# Binder mutations at the interface with a RhuM family protein

The target was a RhuM family protein from Bacteroidota.

Target sequence: NKLLWAISQNTAAELVYRRVDASLPLLGMKSYDKPKAKSVTKQEVSIAKNYLDENEIKLLGLLVEQYLAFAETMAQQQTPMYMKDWIARLDGILQLNGRELLTHAGKISHDSALKKSSAEFEKYKLKQAAIEKEQSLKEIEEDIKRLKK

Starting binder sequence: SDFTLEEILVFAAMLVYQVARLIQKVEKSGDKKDIEELKKIKRELRDLLMDIFVSEDSDENAEKFLEQFLKLYREFVEIVRSIESKS

Predicted structure:
Amino acid sequence: NKLLWAISQNTAAELVYRRVDASLPLLGMKSYDKPKAKSVTKQEVSIAKNYLDENEIKLLGLLVEQYLAFAETMAQQQTPMYMKDWIARLDGILQLNGRELLTHAGKISHDSALKKSSAEFEKYKLKQAAIEKEQSLKEIEEDIKRLKK
Amino acid sequence: SDFTLEEILVFAAMLVYQVARLIQKVEKSGDKKDIEELKKIKRELRDLLMDIFVSEDSDENAEKFLEQFLKLYREFVEIVRSIESKS
């Protein structure tokens, strides 16, 4: 949750709860990448990272690269590092980049986020089934017209 | 799980440190294949860090990421042994 909060000011549960929406393309998932032949699954809809937008994903990558560069710098300098030093430096990198640190558990429970994502997924599935039925009916109608010629 | 996600993240960072030091030690005299495998492990550690950062702090995730870390750690140890056998 620490890095998600730094990027988006949401915990994982808050991201899912606040951004899942059956009326939006792909239920509001903006970083979801799946072959068109496969349908969205219930599990995927509950995964917070799928709701990060392009700018948030880009910032995440840059912060990870800063932490990796720190690790490589310490290796080059042969500086001894202990567990708490690595933890403190992660907090330091986030603060140096102007990001707030998570200091609480967030306002949305895991169970609440899961219930909402499941409900929105069911709404989305009903909409997709209706669309597929309508497309199948149109294809049958066009075939019948072709046969009359 | 025995370890938190934050602890596993630190383990991955510590392994990046060790991989980087080994690359530096062998970059001019070492087997090119060993160096490329070390670079591959570094890329996989980056991917592991990305996944940990975006995941909920749960025992299920901690167990999953620990197993991924240990796989990379064992690969690193095998490369260390390979390099030592050549010197």

All structures and effects on binding reported here came from computation, not experiment.

## Contacts along the two binder helices

Round 1 combined K42H, M50Y and E56T. Binder Lys42 had formed a salt bridge with target Glu72, Met50 had packed against target Leu60, Gly61 and Val64, and Glu56 had contacted target Ala12 and His110. Recognition of the target was predicted to deteriorate sharply. The complex could not be modelled reliably, leaving the cause unclear.

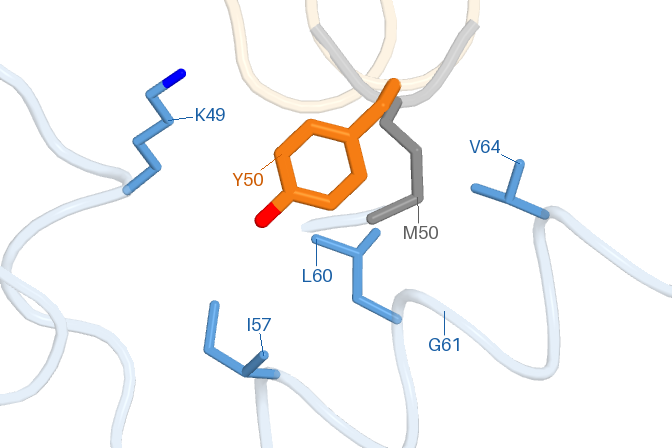
M50Y near target Leu60, Gly61 and Val64, with the old side chain gray, the new one orange and target residues blue. In every panel, a dashed line is a polar contact in that particular model; the text follows the consensus of the predictions, so the two can differ.

Round 2 introduced V10A, M14Q and M50K. Binder Val10 and Met14 had both touched target Trp86, Val10 also met target Met83, and Met50 lay over the target's Val64 patch. The modelled complex seemed more tightly bound and became the running best. Ala10 kept only Met83, Lys50 kept only Val64, and Gln14 hydrogen-bonded to Trp86. That bond may have helped, although no mutation was isolated.

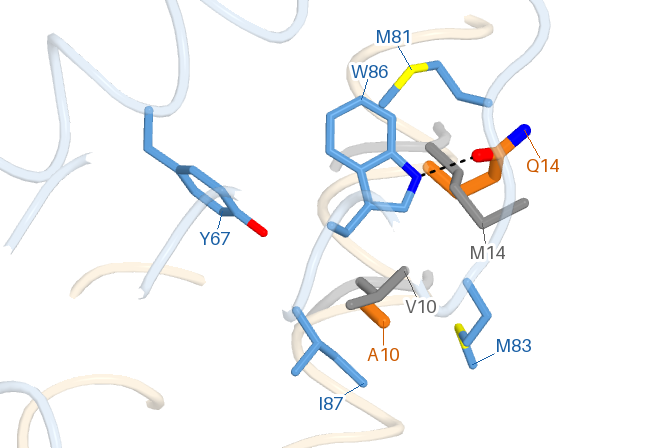
V10A and M14Q beside target Met83 and Trp86.

Round 3 made S87Q at the binder's C-terminus, where serine had no lasting target contact. The predicted interaction was unaffected. Glutamine found no steady partner either.

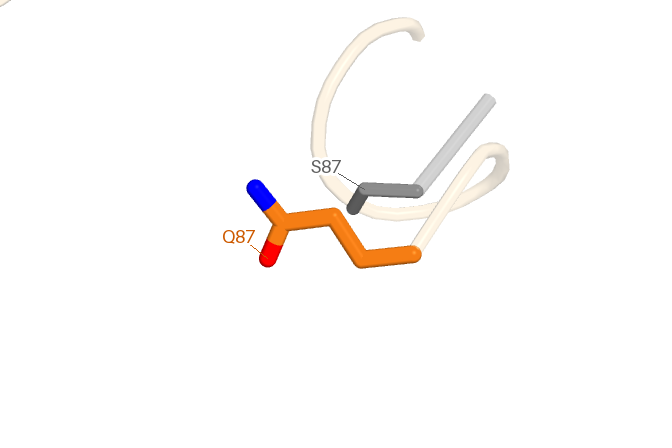
S87Q, with no target residue near enough to draw.

Round 4 tested V54I, whose valine had rested against target Leu4, Lys49 and Leu60. The computed verdict was neutral for binding. Isoleucine kept these neighbours, suggesting room for an extra carbon, though binder Asp51 lost its salt bridge to target Lys49.

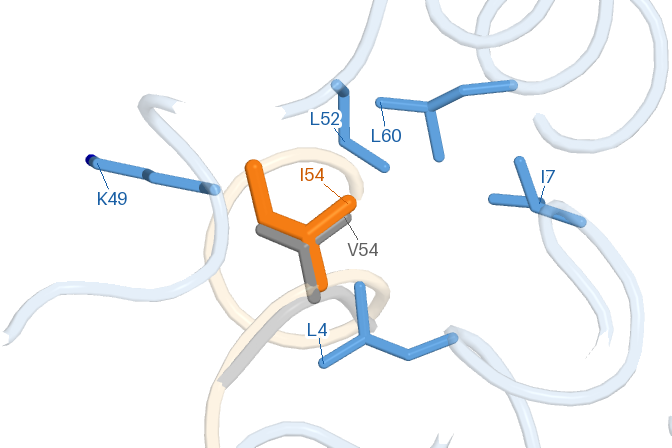
V54I among target Leu4, Lys49 and Leu60.

Round 5 combined V16F, F53E and V54Y. Binder Val16 had touched target Leu68, Phe53 had contacted target Leu3, Val64, Tyr67 and Leu90, and Val54 sat by target Leu4, Lys49 and Leu60. Recognition was expected to deteriorate. Phe16 added target Ala71, but Tyr54 lost Leu4 and Glu53 retained only Leu3. A carboxylate probably suited this hydrophobic patch poorly.

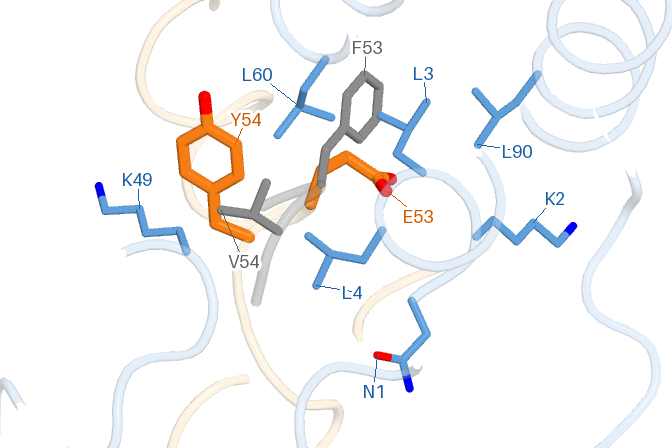
F53E and V54Y near target Leu3, Leu4 and Leu60.

Round 6 made A13V, F53Y and S55D. Binder Ala13 had lain against target Tyr67 and Trp86, Phe53 occupied its hydrophobic patch, and Ser55 grazed target Asn1. The modelled complex seemed more loosely bound. Val13 kept both partners and Asp55 hydrogen-bonded to the backbone of target Ala48. Tyr53, however, touched only target Leu60 and Val64, perhaps displaced by its hydroxyl.

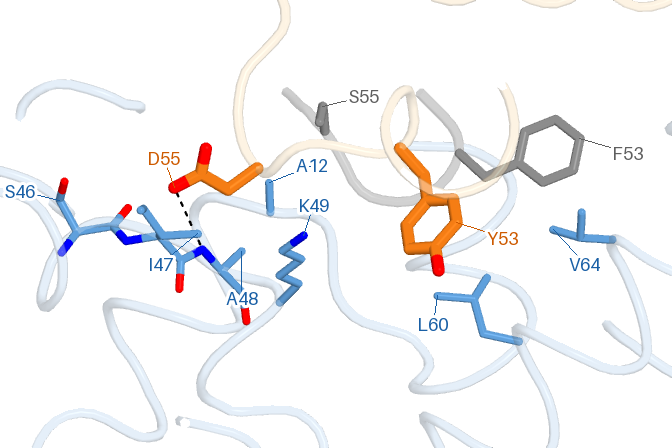
F53Y and S55D near target Ile47, Ala48, Leu60 and Val64.

Round 7 combined A10V, R46K and V54I. Binder Ala10 had touched target Met83, Arg46 had paired with target Glu65 and leaned on Leu68, and Val54 had its earlier neighbours. The predicted interaction suffered. Val10 regained target Trp86, Lys46 switched its salt bridge to target Glu72, and Ile54 lost target Leu4. Since V54I alone had been neutral, the other two mutations were likelier causes.

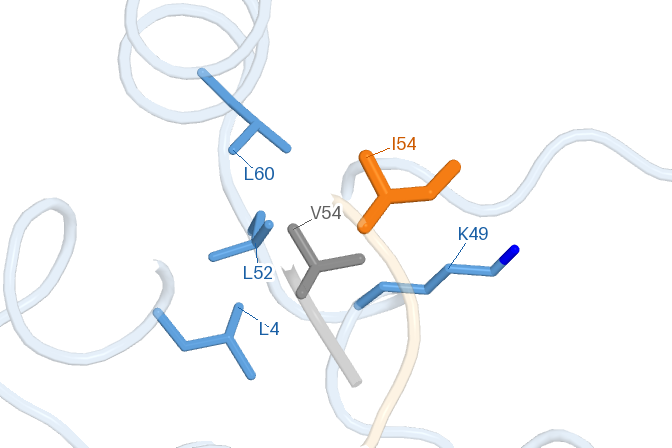
V54I beside target Leu4, Lys49, Leu52 and Leu60.

## The target's Trp86 face and its surroundings

Round 8 tested A13L, where alanine had contacted target Tyr67 and Trp86. The mutation was computed to stabilize binding and entered the running best. Leucine touched the same rings and probably filled the space beside them more completely. Valine here had appeared only alongside other mutations, preventing a direct comparison.

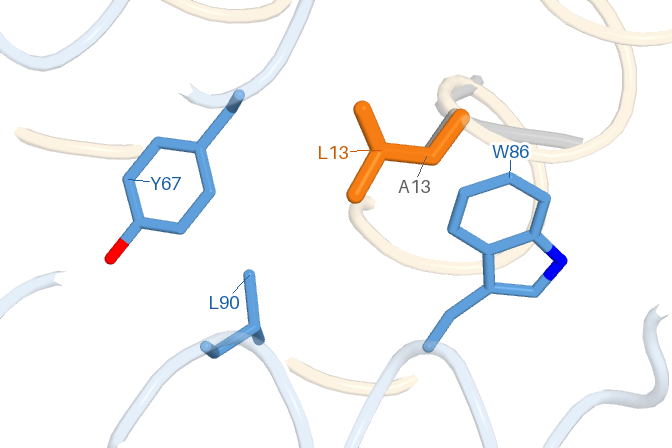
A13L against target Tyr67, Trp86 and Leu90.

Round 9 made Q24L, replacing a glutamine hydrogen-bonded to target Gln76. Recognition was predicted to continue essentially unaltered. Leucine packed against the same residue, suggesting that the hydrogen bond was dispensable.

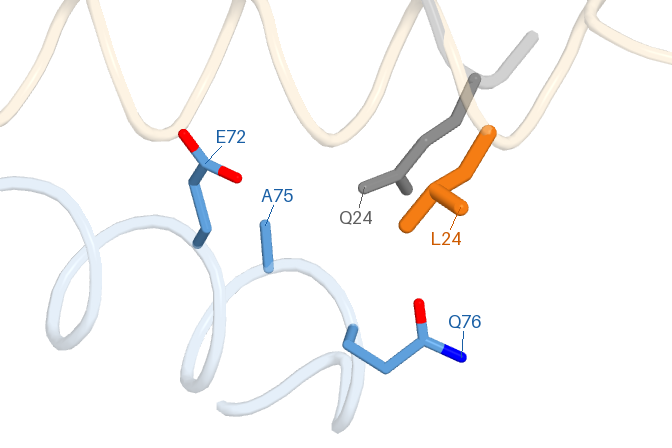
Q24L near target Glu72, Ala75 and Gln76.

Round 10 combined E7S, F11W and L49A. Binder Glu7 had brushed target Met83, Phe11 had rested on it, and Leu49 had covered target Val64 and Leu68. The modelled complex seemed far more loosely bound. Ser7 and Trp11 kept similar contacts, whereas Ala49 no longer reached the target. Lost hydrophobic packing was the most plausible cause.

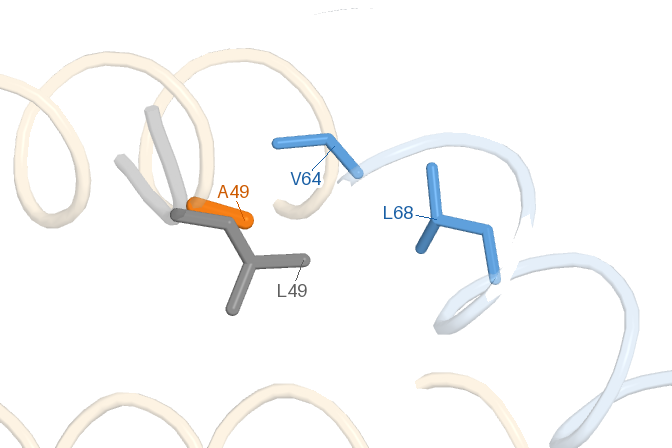
L49A opposite target Val64 and Leu68.

Round 11 introduced A10L, Q14N and Y17F. Binder Ala10 had touched target Met83, and Gln14 had bonded to target Trp86. Tyr17 had packed among target Met74, Ala75, Met81 and Trp86 and hydrogen-bonded to the target's Thr79 backbone. The predicted interaction suffered. Leu10 added target Trp86, Ile87 and Leu90, and Asn14 kept its bond, but Phe17 lost Thr79. The missing hydroxyl or crowding by Leu10 may have been responsible.

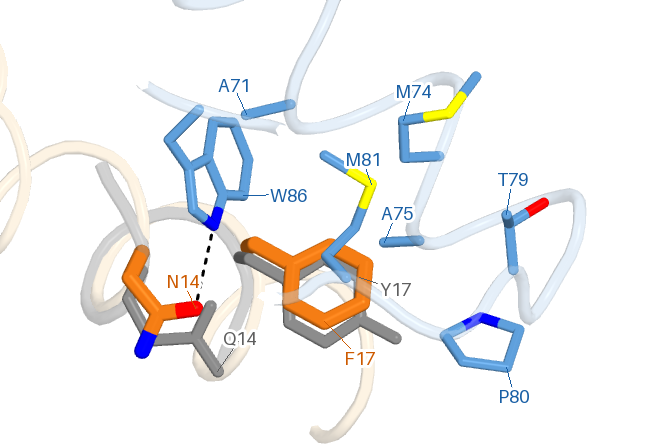
Y17F and Q14N near target Met74, Thr79, Met81 and Trp86.

Round 12 combined E7H, A10S and R21F. Binder Glu7 had grazed target Met83, Ala10 had packed against it, and Arg21 had lain along target Ala75 and Gln78. The variant was computed to destabilize binding. Phe21 kept both partners, His7 had none, and Ser10 made only glancing contacts. Polar serine may have suited the surface around Met83 less well.

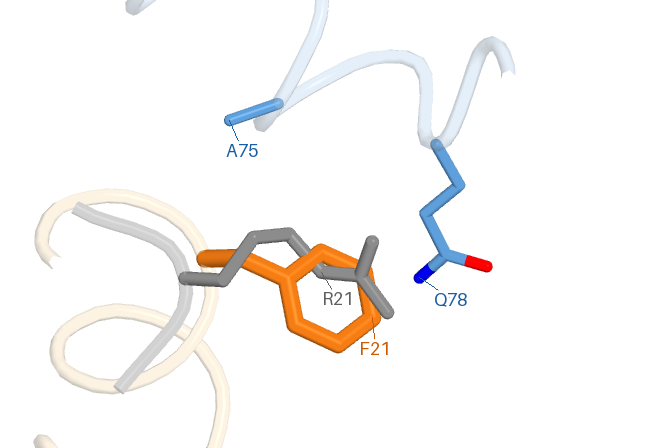
R21F beside target Ala75 and Gln78.

## The Val64 patch and the interface edges

Round 13 tested K50W, where lysine had touched target Val64. Recognition was expected to remain about the same. Tryptophan instead spread over target Ile57, Leu60 and Gly61. Its tolerance argued against bulk at this position as the sole explanation for round 1.

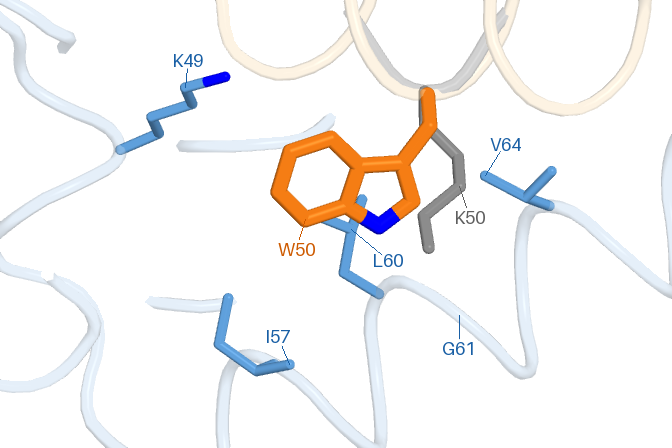
K50W near target Ile57, Leu60, Gly61 and Val64.

Round 14 made E6K, V16R and E56L. Binder Glu6 had paired with target Lys2 while lying near Leu90 and the like-charged Asp91. Val16 had touched target Leu68 and Ala71, and Glu56 target Ala12. The modelled complex seemed much more loosely bound. Lys6 paired with Asp91 instead, Leu56 moved to Leu90, and Arg16 lost Ala71. A long, charged residue on that nonpolar surface was one plausible liability.

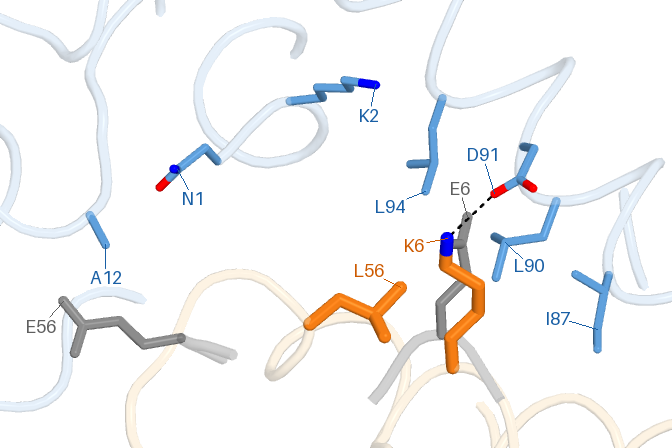
E6K and E56L near target Lys2, Ala12, Leu90 and Asp91.

Round 15 combined L9E, Q24V and D51Y. Binder Leu9 had packed against target Leu90, Gln24 had bonded to target Gln76, and Asp51 had paired with target Lys49. The predicted interaction suffered greatly. Val24 still touched Gln76, but Glu9 and Tyr51 made no lasting contact, and binder Ala10, Leu13 and Val16 each lost a partner. Charge at position 9 may have unsettled the first helix.

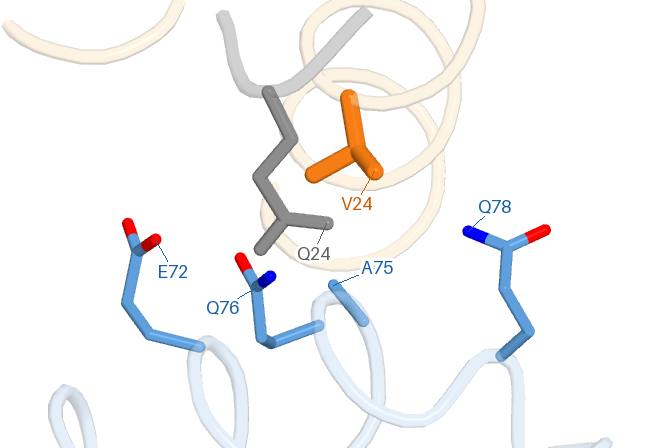
Q24V near target Ala75, Gln76 and Gln78.

Round 16 introduced L49M, I52T and E56D. Binder Leu49 had covered target Val64 and Leu68, Ile52 had no steady partner, and Glu56 had touched target Ala12. The variant was computed to stabilize binding and became the running best. Met49 packed against target Tyr67, Thr52 remained out of contact, and Asp56 only skimmed Ala12. Flexible methionine may have fitted the aromatic ring well, but its contribution was not isolated.

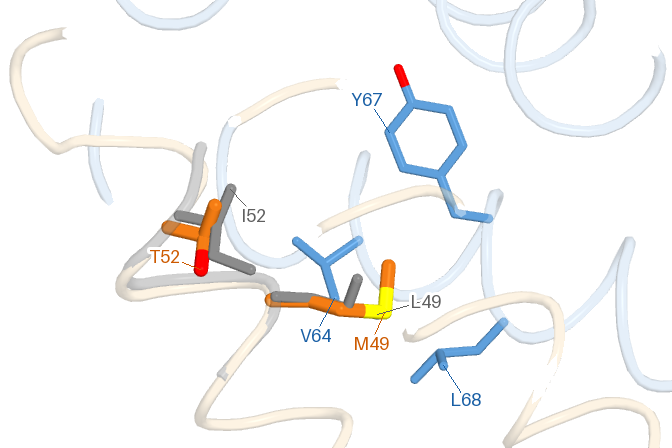
L49M and I52T near target Val64, Tyr67 and Leu68.

Round 17 combined A20D, R21L and V54I. Binder Ala20 had grazed target Glu72 and Ala75, Arg21 had contacted target Ala75 and Gln78, and Val54 had sat among target Leu4, Lys49, Leu52 and Leu60. Recognition was predicted to continue largely unaltered. Asp20 approached the like-charged Glu72, Leu21 kept only Ala75, and Ile54 retained all its neighbours. These sites appeared tolerant, unless opposing effects cancelled.

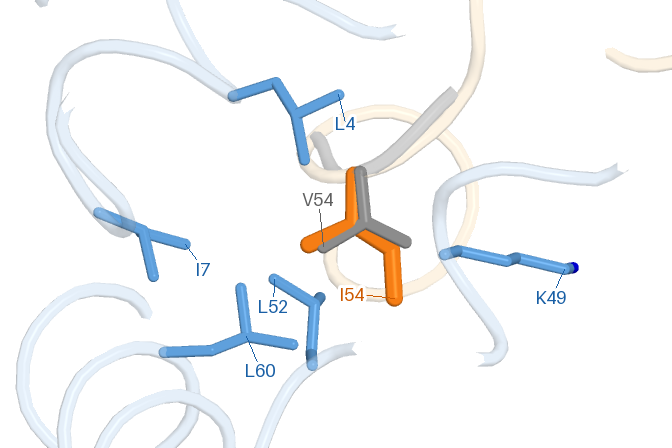
V54I among target Leu4, Ile7, Lys49, Leu52 and Leu60.

Round 18 tested Q14F, where glutamine had both packed against and hydrogen-bonded to target Trp86. The modelled complex seemed more loosely bound. Phenylalanine touched target Met83 and Trp86 but could not form that bond. Together with round 2, this suggested a preference for a polar partner beside the indole.

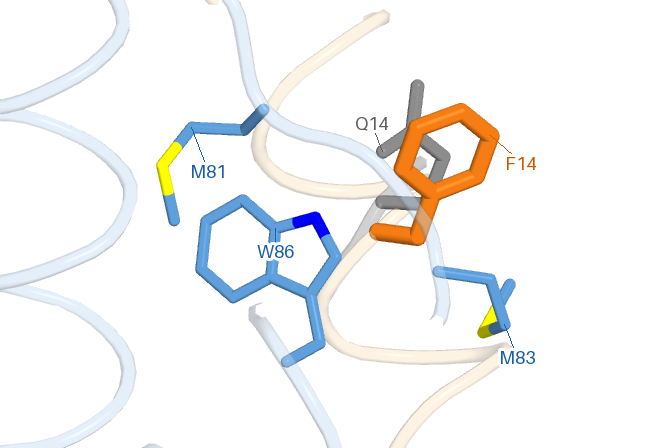
Q14F beside target Met81, Met83 and Trp86.

Round 19 made E6V, D51E and V54I. Binder Glu6 and Asp51 had formed salt bridges with target Lys2 and Lys49, respectively, and Val54 had the same partners as before. The predicted interaction was unaffected. Glu51 and Ile54 preserved their contacts, while Val6 only brushed target Ile87 and Leu90. Relief of repulsion from target Asp91 may have offset the lost Lys2 bridge.

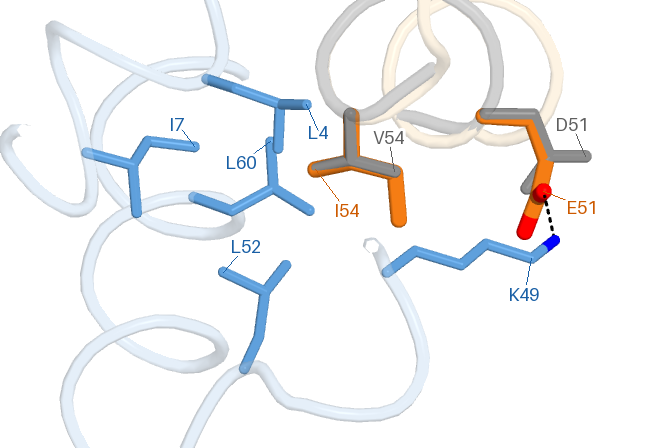
V54I and D51E near target Leu4, Lys49 and Leu60.

## The complete interface

The best design came from round 16 and carried V10A, A13L, M14Q, L49M, M50K, I52T and E56D. It was predicted to bind far better than the starting design, with a confidently modelled interface.

Final binder sequence: SDFTLEEILAFALQLVYQVARLIQKVEKSGDKKDIEELKKIKRELRDLMKDTFVSDDSDENAEKFLEQFLKLYREFVEIVRSIESKS

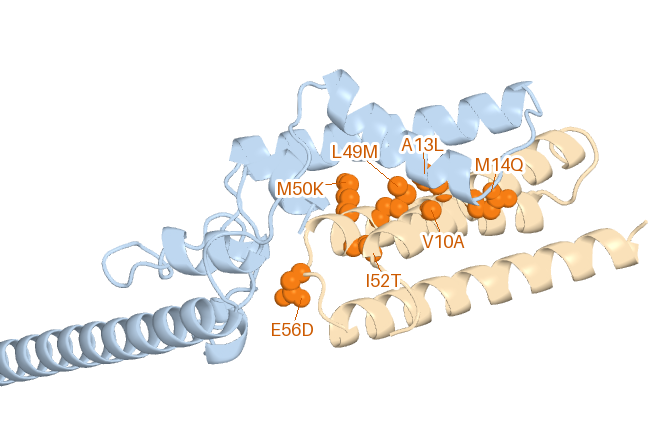
The final complex, with the target pale blue, the binder pale orange and side chains that differ from the start shown as orange spheres.

The predictions favored a hydrophobic core with a few well-placed polar groups. The clearest evidence, from single mutations, supported binder Leu13 against target Tyr67 and Trp86, and Gln14 hydrogen-bonded to Trp86. Combined mutations further suggested keeping leucine at binder position 9, alanine at 10, a nonpolar residue at 16 and tyrosine at 17, whose hydroxyl could reach the target's Thr79 backbone. On the second helix, they favored Arg46 opposite target Glu65, a long hydrophobic side chain at 49, phenylalanine at 53, and valine or isoleucine at 54.

Binder positions 24, 50 and 87 tolerated substitution with little predicted gain. The predictions argued against phenylalanine at 14 and, less directly, against charge at 9, 16 or 53, a hydroxyl on the ring at 53, and shortening residue 49 to alanine.